# Swaps in a nanobody against a DUF4249 family protein

The target was a DUF4249 family protein from Cytophagales.

Target sequence: MKKTIYLLTVVTTIFLTGCQNENSVNPRPTEEIVSTVTISGRVRAELVTTNAVLENAPDGLKIVAEISTRDLAQNPSSSITYPNKYYETTLSNGQYSINVEAGPFGSTVRLYFPDFRADVQTASTPVSTLFSGATRTDFVVKGVSSIVDFNY

Starting nanobody, numbered sequentially rather than by an antibody scheme: EVQLVESGGGLVEAGGSLRLSCVASGLTFGDYAMAWFRQVPGQEREFVSHISRSGGDTYYADSVKGRFTISRDNAKNAMYLQMNELKPDDTAVYYCAAIRPRIRDFFTPELYRFWGQGTQVTVSS

In silico complex, binder last:
Amino acid sequence: MKKTIYLLTVVTTIFLTGCQNENSVNPRPTEEIVSTVTISGRVRAELVTTNAVLENAPDGLKIVAEISTRDLAQNPSSSITYPNKYYETTLSNGQYSINVEAGPFGSTVRLYFPDFRADVQTASTPVSTLFSGATRTDFVVKGVSSIVDFNY
Amino acid sequence: EVQLVESGGGLVEAGGSLRLSCVASGLTFGDYAMAWFRQVPGQEREFVSHISRSGGDTYYADSVKGRFTISRDNAKNAMYLQMNELKPDDTAVYYCAAIRPRIRDFFTPELYRFWGQGTQVTVSS
Repeated sequence: MKKTIYLLTVVTTIFLTGCQNENSVNPRPTEEIVSTVTISGRVRAELVTTNAVLENAPDGLKIVAEISTRDLAQNPSSSITYPNKYYETTLSNGQYSINVEAGPFGSTVRLYFPDFRADVQTASTPVSTLFSGATRTDFVVKGVSSIVDFNY
Repeated sequence: EVQLVESGGGLVEAGGSLRLSCVASGLTFGDYAMAWFRQVPGQEREFVSHISRSGGDTYYADSVKGRFTISRDNAKNAMYLQMNELKPDDTAVYYCAAIRPRIRDFFTPELYRFWGQGTQVTVSS
């Protein structure tokens, strides 16, 4: 499977040093510095055993992307439990495209490809089978689209 | 070109042991679940054993459970069948086969895309 990551690295780290006692310590609201990035790919399955190619996996499969919201924080704290965030898309014509949030230092994305049942065309009669899904891990950064293909 | 090549068959007396090997080339071995089937002339291929991609899950036909052990070594692109306590009824041509992962439907030969040429196992009384 091809995984093409175009890295446009603009990591500008601005270190603000120093404590100022006269500054009234107004905790600024922590703002998430995030960018929406696209993960896309082709999803195929062996729905015909008598040819040399894989077919598109069926339309309608729900593909889920998961990140930890810790990745969205500019200043994550070890004392906070960060919930996961979920994004969904539906497979169409063997392809999916899903927008996820890349945090200030990127996000680790877990992609869930579901189990599904389908008839497989064989040399004799069709056979119903349950295809096994999987989880794939990807890493996304601002300004870089990602391609994650999956073959069942 | 995908190739699955079996070896290790032969003639053995009842109660004996054999170890079959299946070496794969032309595929990403770790993406495939693997199985052994066997066939006696004039009969349909019979499921023997199945092993998941990682080797973490194994399944056996009732007739061989407790006597046969399937294993795999993904670094060597190889799958194995250790056959102990062999009986004359185990006489057959043994085939290795590869399938992309399925849940519970891995005993159906028609679903397997890639097959070896087979190795003869003969168990004498």

Every structure and every verdict on binding here was computed, not measured.

## Mutant 1: R102L

R102L, in the binder's CDR3 loop, ranked far lower than the starting design. The arginine had hydrogen-bonded to target T129 and rested against T129 and F131, whereas the mutant could not be placed reliably. Leucine's side chain cannot form hydrogen bonds, which may have mattered in this arrangement of the loop.

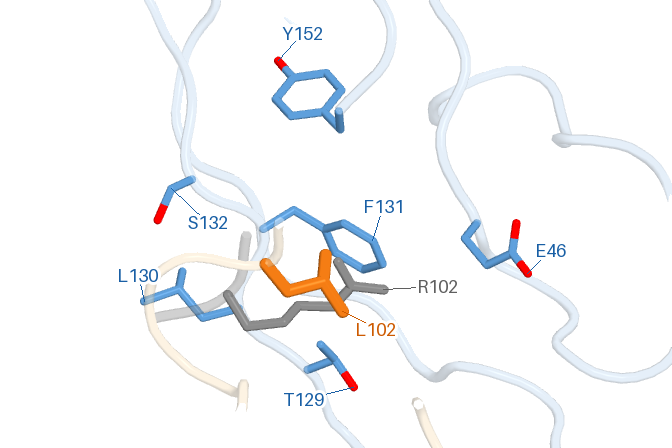
R102L near target T129 and F131, with the old side chain gray, the new one orange and target residues blue. The close-ups each come from a single predicted structure, whose polar contacts are dashed; a bond that most other predictions lack is treated as absent in the text.

## Mutant 2: P101L

The neighboring swap P101L was predicted to impair binding severely. The proline had only grazed target F131 and S132, so lost contacts hardly explained why no convincing complex emerged. Proline restricts the backbone, and it may have helped shape CDR3.

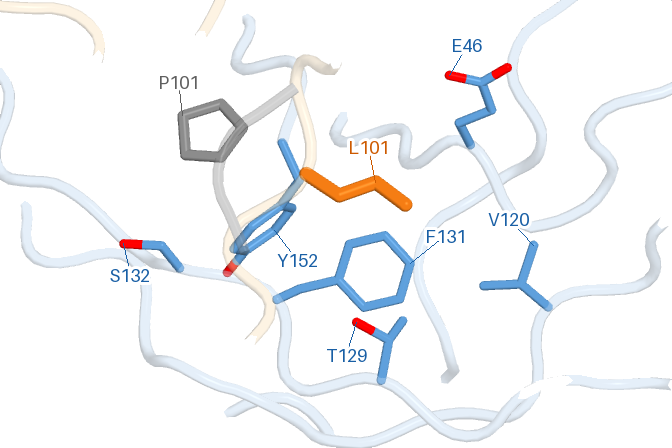
P101L laid onto the earlier design's pose, near target F131 and S132.

## Mutant 3: I103P

I103P ranked far below the starting design. The isoleucine had lain against target D115, L130 and S132, with a backbone hydrogen bond to L130. Proline lacks a backbone NH and fits poorly into strand-like pairing, a plausible reason why the mutant's placement became uncertain.

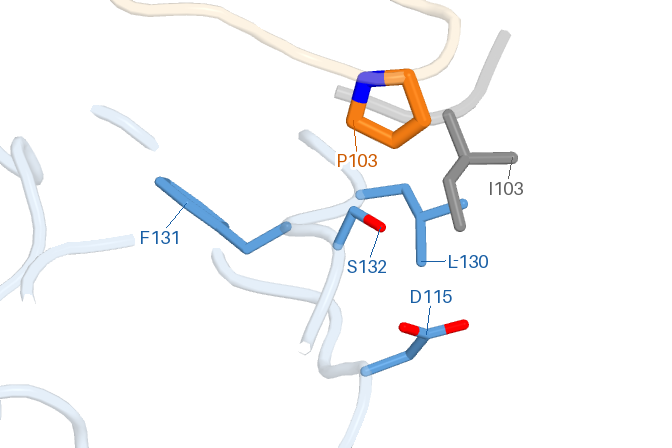
I103P beside target D115, L130 and S132.

## Mutant 4: R100E

Reversing a CDR3 charge with R100E greatly impaired predicted binding. The long arginine had leaned on target L54 and Y152, and glutamate gave no dependable binding mode. The shorter side chain may have lost that packing while bringing negative charge toward target E46.

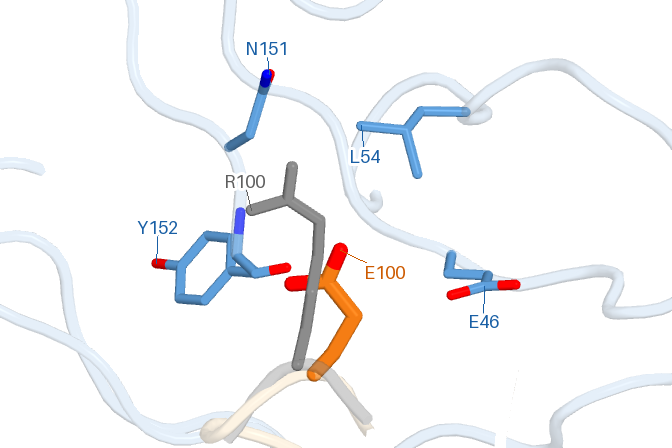
R100E laid onto the earlier design's pose, with target E46, L54 and Y152.

## Mutant 5: R102E

R102E ranked about level with the starting design and was not kept. The residue traded its contacts with target T129 and F131 for a backbone hydrogen bond to S132 and packing against Y152. Binder R100 gained hydrogen bonds to the backbone of target N151 and Y152 but stopped packing on Y152. The loop seemed to have found another, comparable seating.

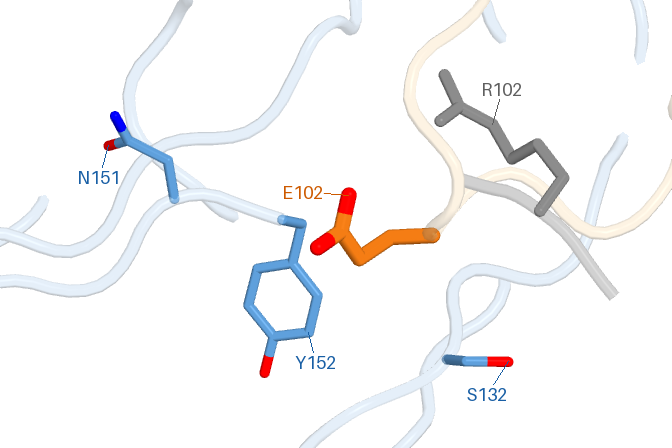
R102E near target S132, N151 and Y152, with the old binder laid onto the new pose.

## Mutant 6: E110Q

E110Q left predicted binding essentially unchanged and was set aside. Both side chains at this CDR3 position touched target T122. They are similar in size, so the result suggested that the charge contributed little.

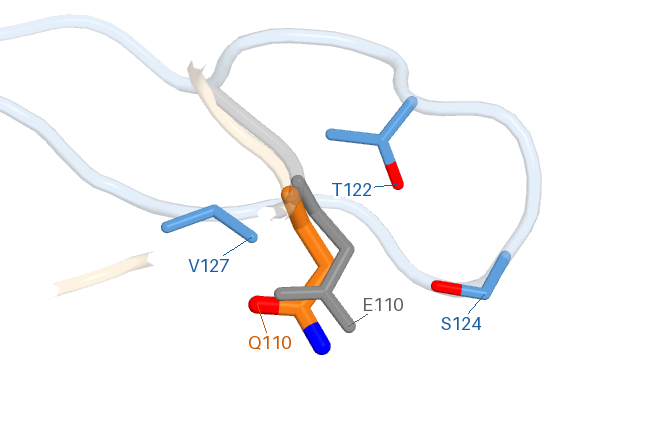
E110Q near target T122, S124 and V127.

## Mutant 7: T108R

The ranking hardly moved with T108R, also in CDR3, and the starting design stayed. Arginine lay against target V127, as threonine had. Binder E110 also reached V127, while binder D105 lost its salt bridge to target R117 and binder R104 came near that same positive residue. These changes may have offset one another.

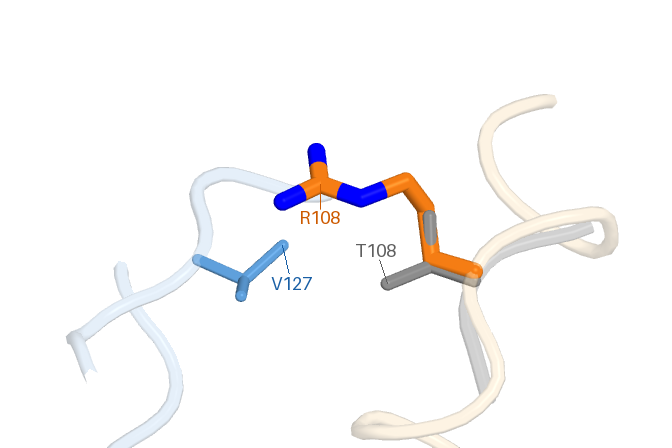
T108R beside target V127.

## Mutant 8: I103L

I103L was predicted neither to improve nor to impair binding, and was not adopted. Leucine preserved the packing against target D115, L130 and S132 and the backbone bond to L130. Unlike proline, it offered similar hydrophobic bulk on an ordinary backbone.

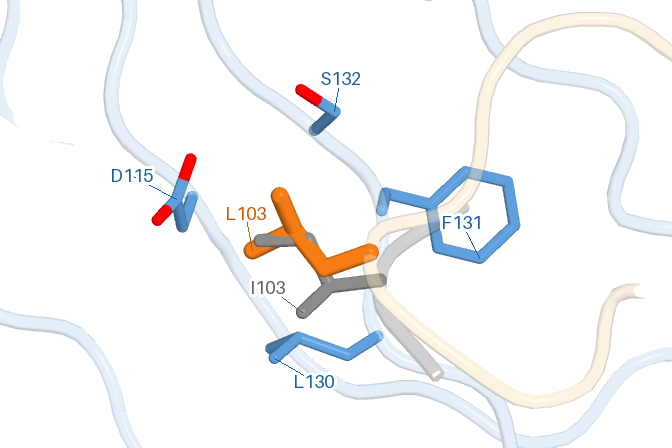
I103L among target D115, L130 and S132.

## Mutant 9: D105A

D105A dropped far down the ranking. This CDR3 aspartate had formed a salt bridge with target R117, touched T129, and hydrogen-bonded to T129 and the L130 backbone. Alanine's methyl group can make none of those polar interactions, which probably explained why the binder had no clear placement.

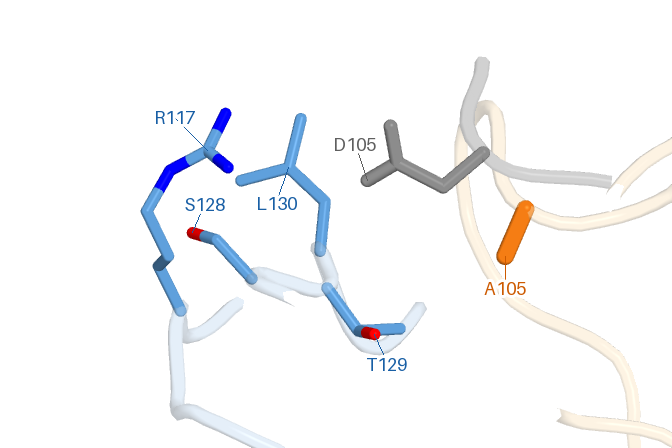
D105A near target R117, T129 and L130.

## Mutant 10: P101R

Predicted binding suffered badly with P101R. The proline's light touch on target F131 and S132 gave way to an unreliable complex. Both a hydrophobic and a charged replacement had now fared poorly, pointing to a need for proline's rigidity or compactness.

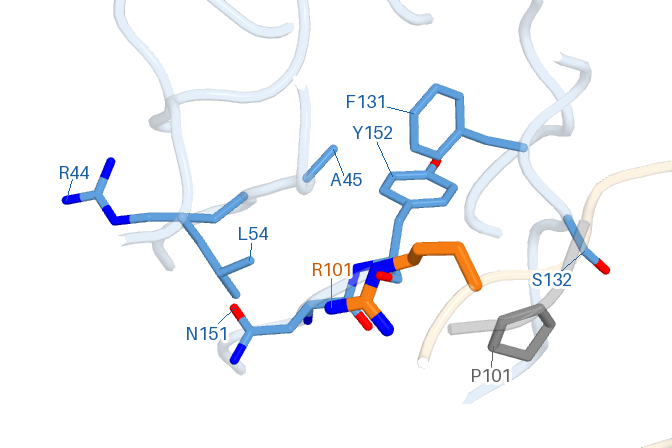
P101R laid onto the earlier design's pose, near target R44, F131 and S132.

## Mutant 11: D105S

D105S ranked lower than the starting design, though less drastically than D105A. The model was too uncertain to show what replaced the aspartate's bonds to target R117, T129 and L130. Serine can hydrogen-bond, but it may have been too short to span this site.

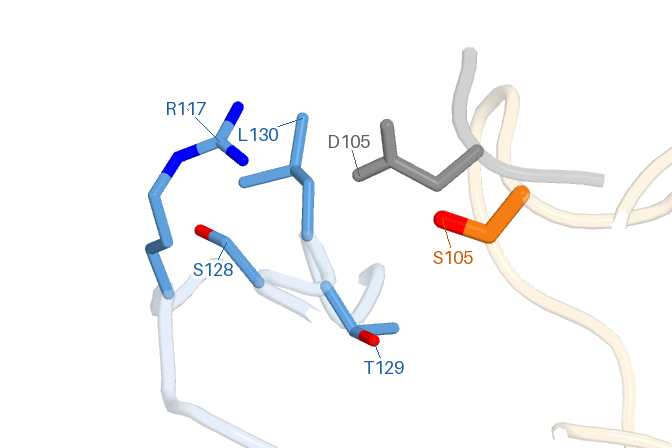
D105S beside target R117, S128, T129 and L130.

## Mutant 12: L111Q

L111Q was predicted to impair binding sharply. The CDR3 leucine had covered V120, V127 and T129 on the target's strands, and the mutant found no trustworthy fit. A polar amide was probably a poor match for this largely hydrophobic patch.

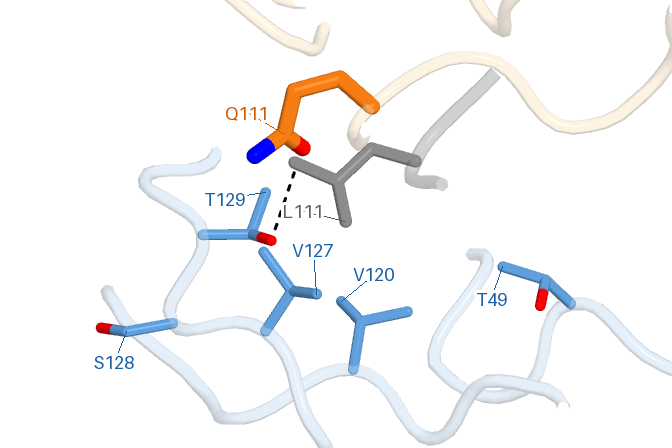
L111Q near target V120, V127 and T129.

## Mutant 13: D105Q

D105Q ranked higher and became the best design so far. Glutamine gave up the salt bridge to target R117 and the hydrogen bond to T129, but still touched T129 and bonded to the backbone of both S128 and L130. Set beside alanine and serine, it suggested that polar reach mattered more than charge.

The surroundings shifted too. Binder R100 moved from target Y152 to E46. Binder R102 left target T129, paired its backbone with S132 and came close to the positive R136.

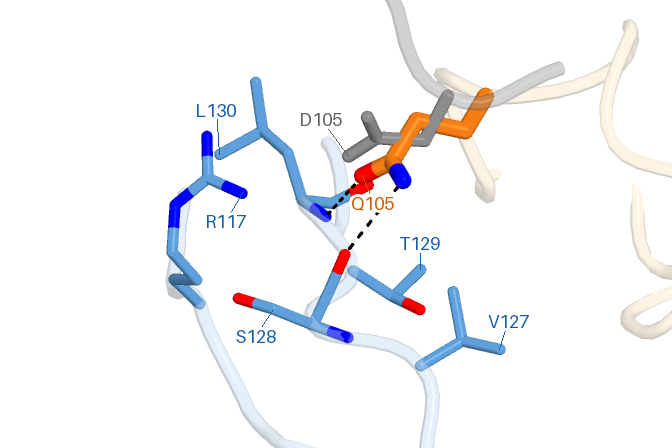
D105Q with target R117, S128, T129 and L130.

## Mutant 14: R113K

Added to the D105Q design, R113K ranked far lower and was dropped. The arginine, late in CDR3, had formed a salt bridge with target E46, touched A52 and hydrogen-bonded to the N51 backbone. Lysine kept the charge, yet the complex became uncertain. In this background, the loop may have depended on arginine's broader hydrogen-bonding tip.

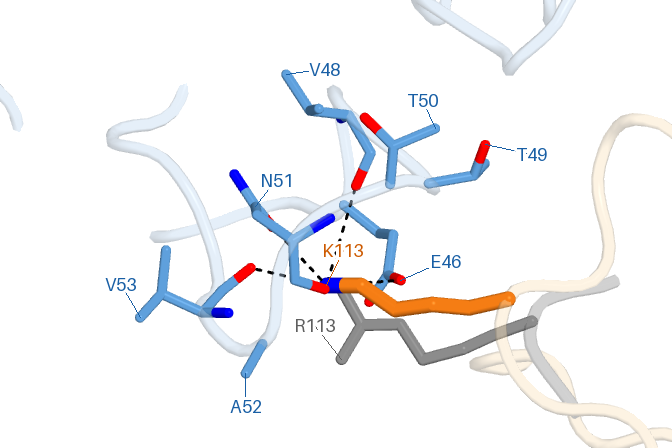
R113K near target E46, N51 and A52.

## Mutant 15: R102L

In the D105Q design, R102L was predicted to improve binding and was carried forward. Leucine kept the backbone bond to target S132 and the contacts with F150 and Y152, added packing on S132, and removed a positive charge near R136. Binder R100 left target E46, regained Y152 and bonded to the N151 backbone.

The same swap had ranked far lower in the starting design, where position 102 faced target T129 and F131. It now sat in a different aromatic site beside a positive residue, which probably suited leucine better than arginine.

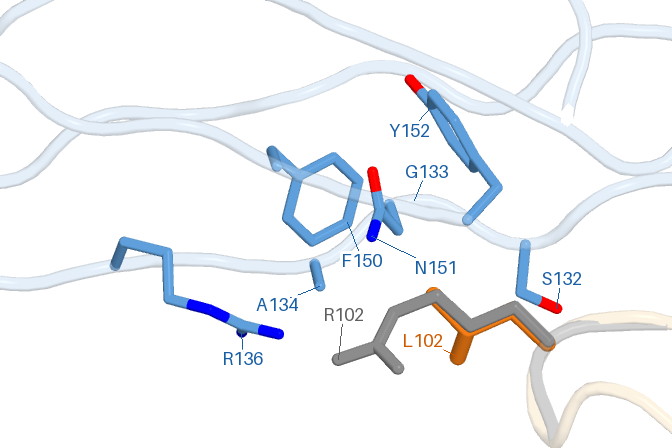
R102L among target S132, R136, F150 and Y152.

## Mutant 16: R113K

On top of R102L/D105Q, R113K ranked higher and joined the best design so far. Lysine retained the salt bridge with target E46, the packing on T49 and the bond to the N51 backbone. It let go of target A52 but gained hydrogen bonds to the N51 side chain and V53 backbone, while binder R100 touched E46 again.

Only R102L distinguished this mutant from the earlier R113K mutant. The leucine may have steadied the loop enough for lysine to fit, although the contacts did not establish how.

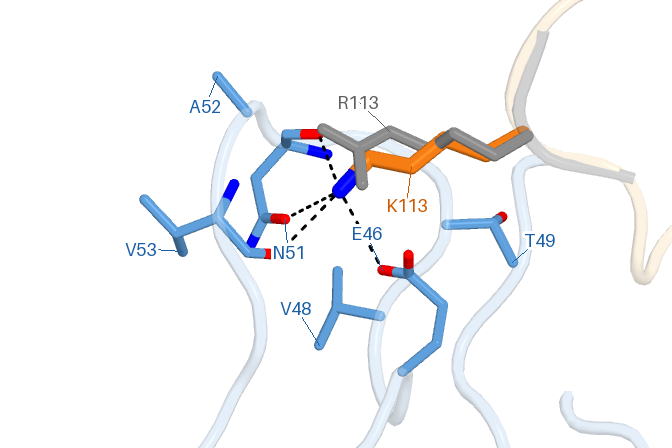
R113K with target E46, T49, N51 and V53.

## Mutant 17: G30S

G30S made no appreciable difference to the ranking and was left out. Neither glycine nor serine at this CDR1 position made lasting contact with the target, so there was presumably little to gain or lose.

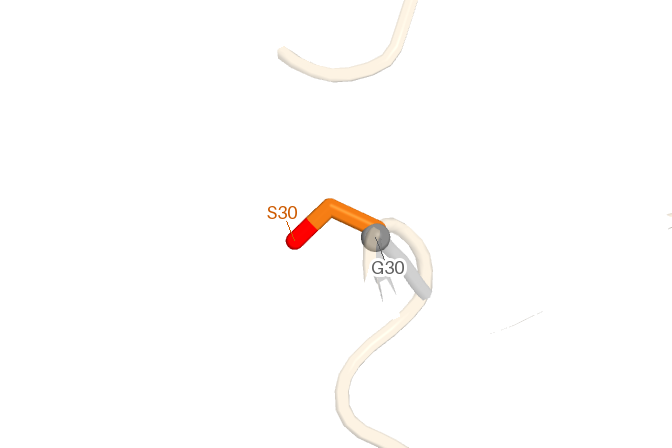
G30S, with no target residue close enough to be drawn.

## Mutant 18: I103R

I103R ranked far below the best design so far and was discarded. By then the isoleucine lay against target T129 and F131, whereas arginine hydrogen-bonded to S132. Binder L102 gained contact with target T129 but lost its backbone bond to S132, and binder R100 lost its packing on target E46 and Y152. The long, charged side chain apparently disturbed its neighbors as well as giving up its own packing.

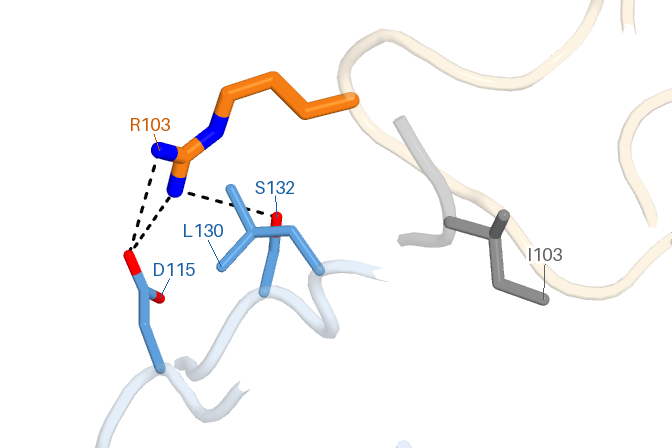
I103R near target D115, L130 and S132, with the old binder laid onto the new pose.

## The final design

The best design overall carried R102L/D105Q/R113K. It ranked far higher than the start, and its interface was predicted with confidence.

Final sequence: EVQLVESGGGLVEAGGSLRLSCVASGLTFGDYAMAWFRQVPGQEREFVSHISRSGGDTYYADSVKGRFTISRDNAKNAMYLQMNELKPDDTAVYYCAAIRPLIRQFFTPELYKFWGQGTQVTVSS

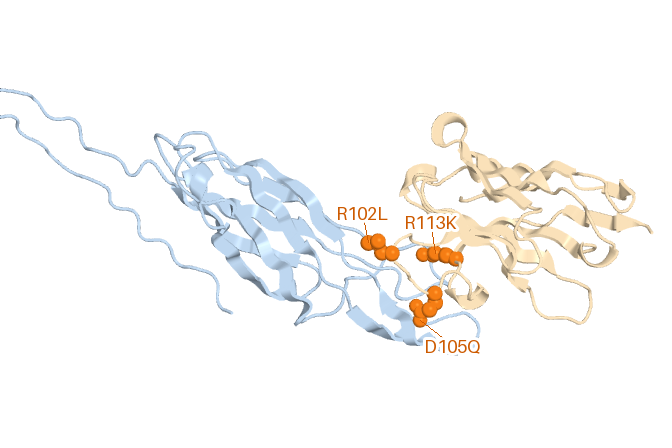
The whole final complex, with the target pale blue, the binder pale orange and the R102L/D105Q/R113K side chains as orange spheres.

## What this target wants from a binder

The predictions favored an interface carried by CDR3, with hydrogen bonds along the target backbone. Binder L102 and R104 paired their backbones with target S132 and L130, respectively, and R104 also formed a salt bridge with target D115. Binder position 105 did best with glutamine, whose amide reached the backbone of target S128 and L130.

Hydrophobic side chains were favored at binder 102, against target F150 and Y152; at 103, against target T129 and F131; and at 111, against target V120 and V127. Long, positive side chains suited the region around target E46, with arginine at binder 100 and lysine at 113. The swaps tried at binder 30, 108 and 110 mattered little.

The predictions disfavored replacing binder P101, or using glutamate at 100, proline or arginine at 103, a small residue at 105, or glutamine at 111. They also argued against judging a swap apart from its background: leucine at 102 was favored only once Q105 was present, and lysine at 113 only once L102 had joined it.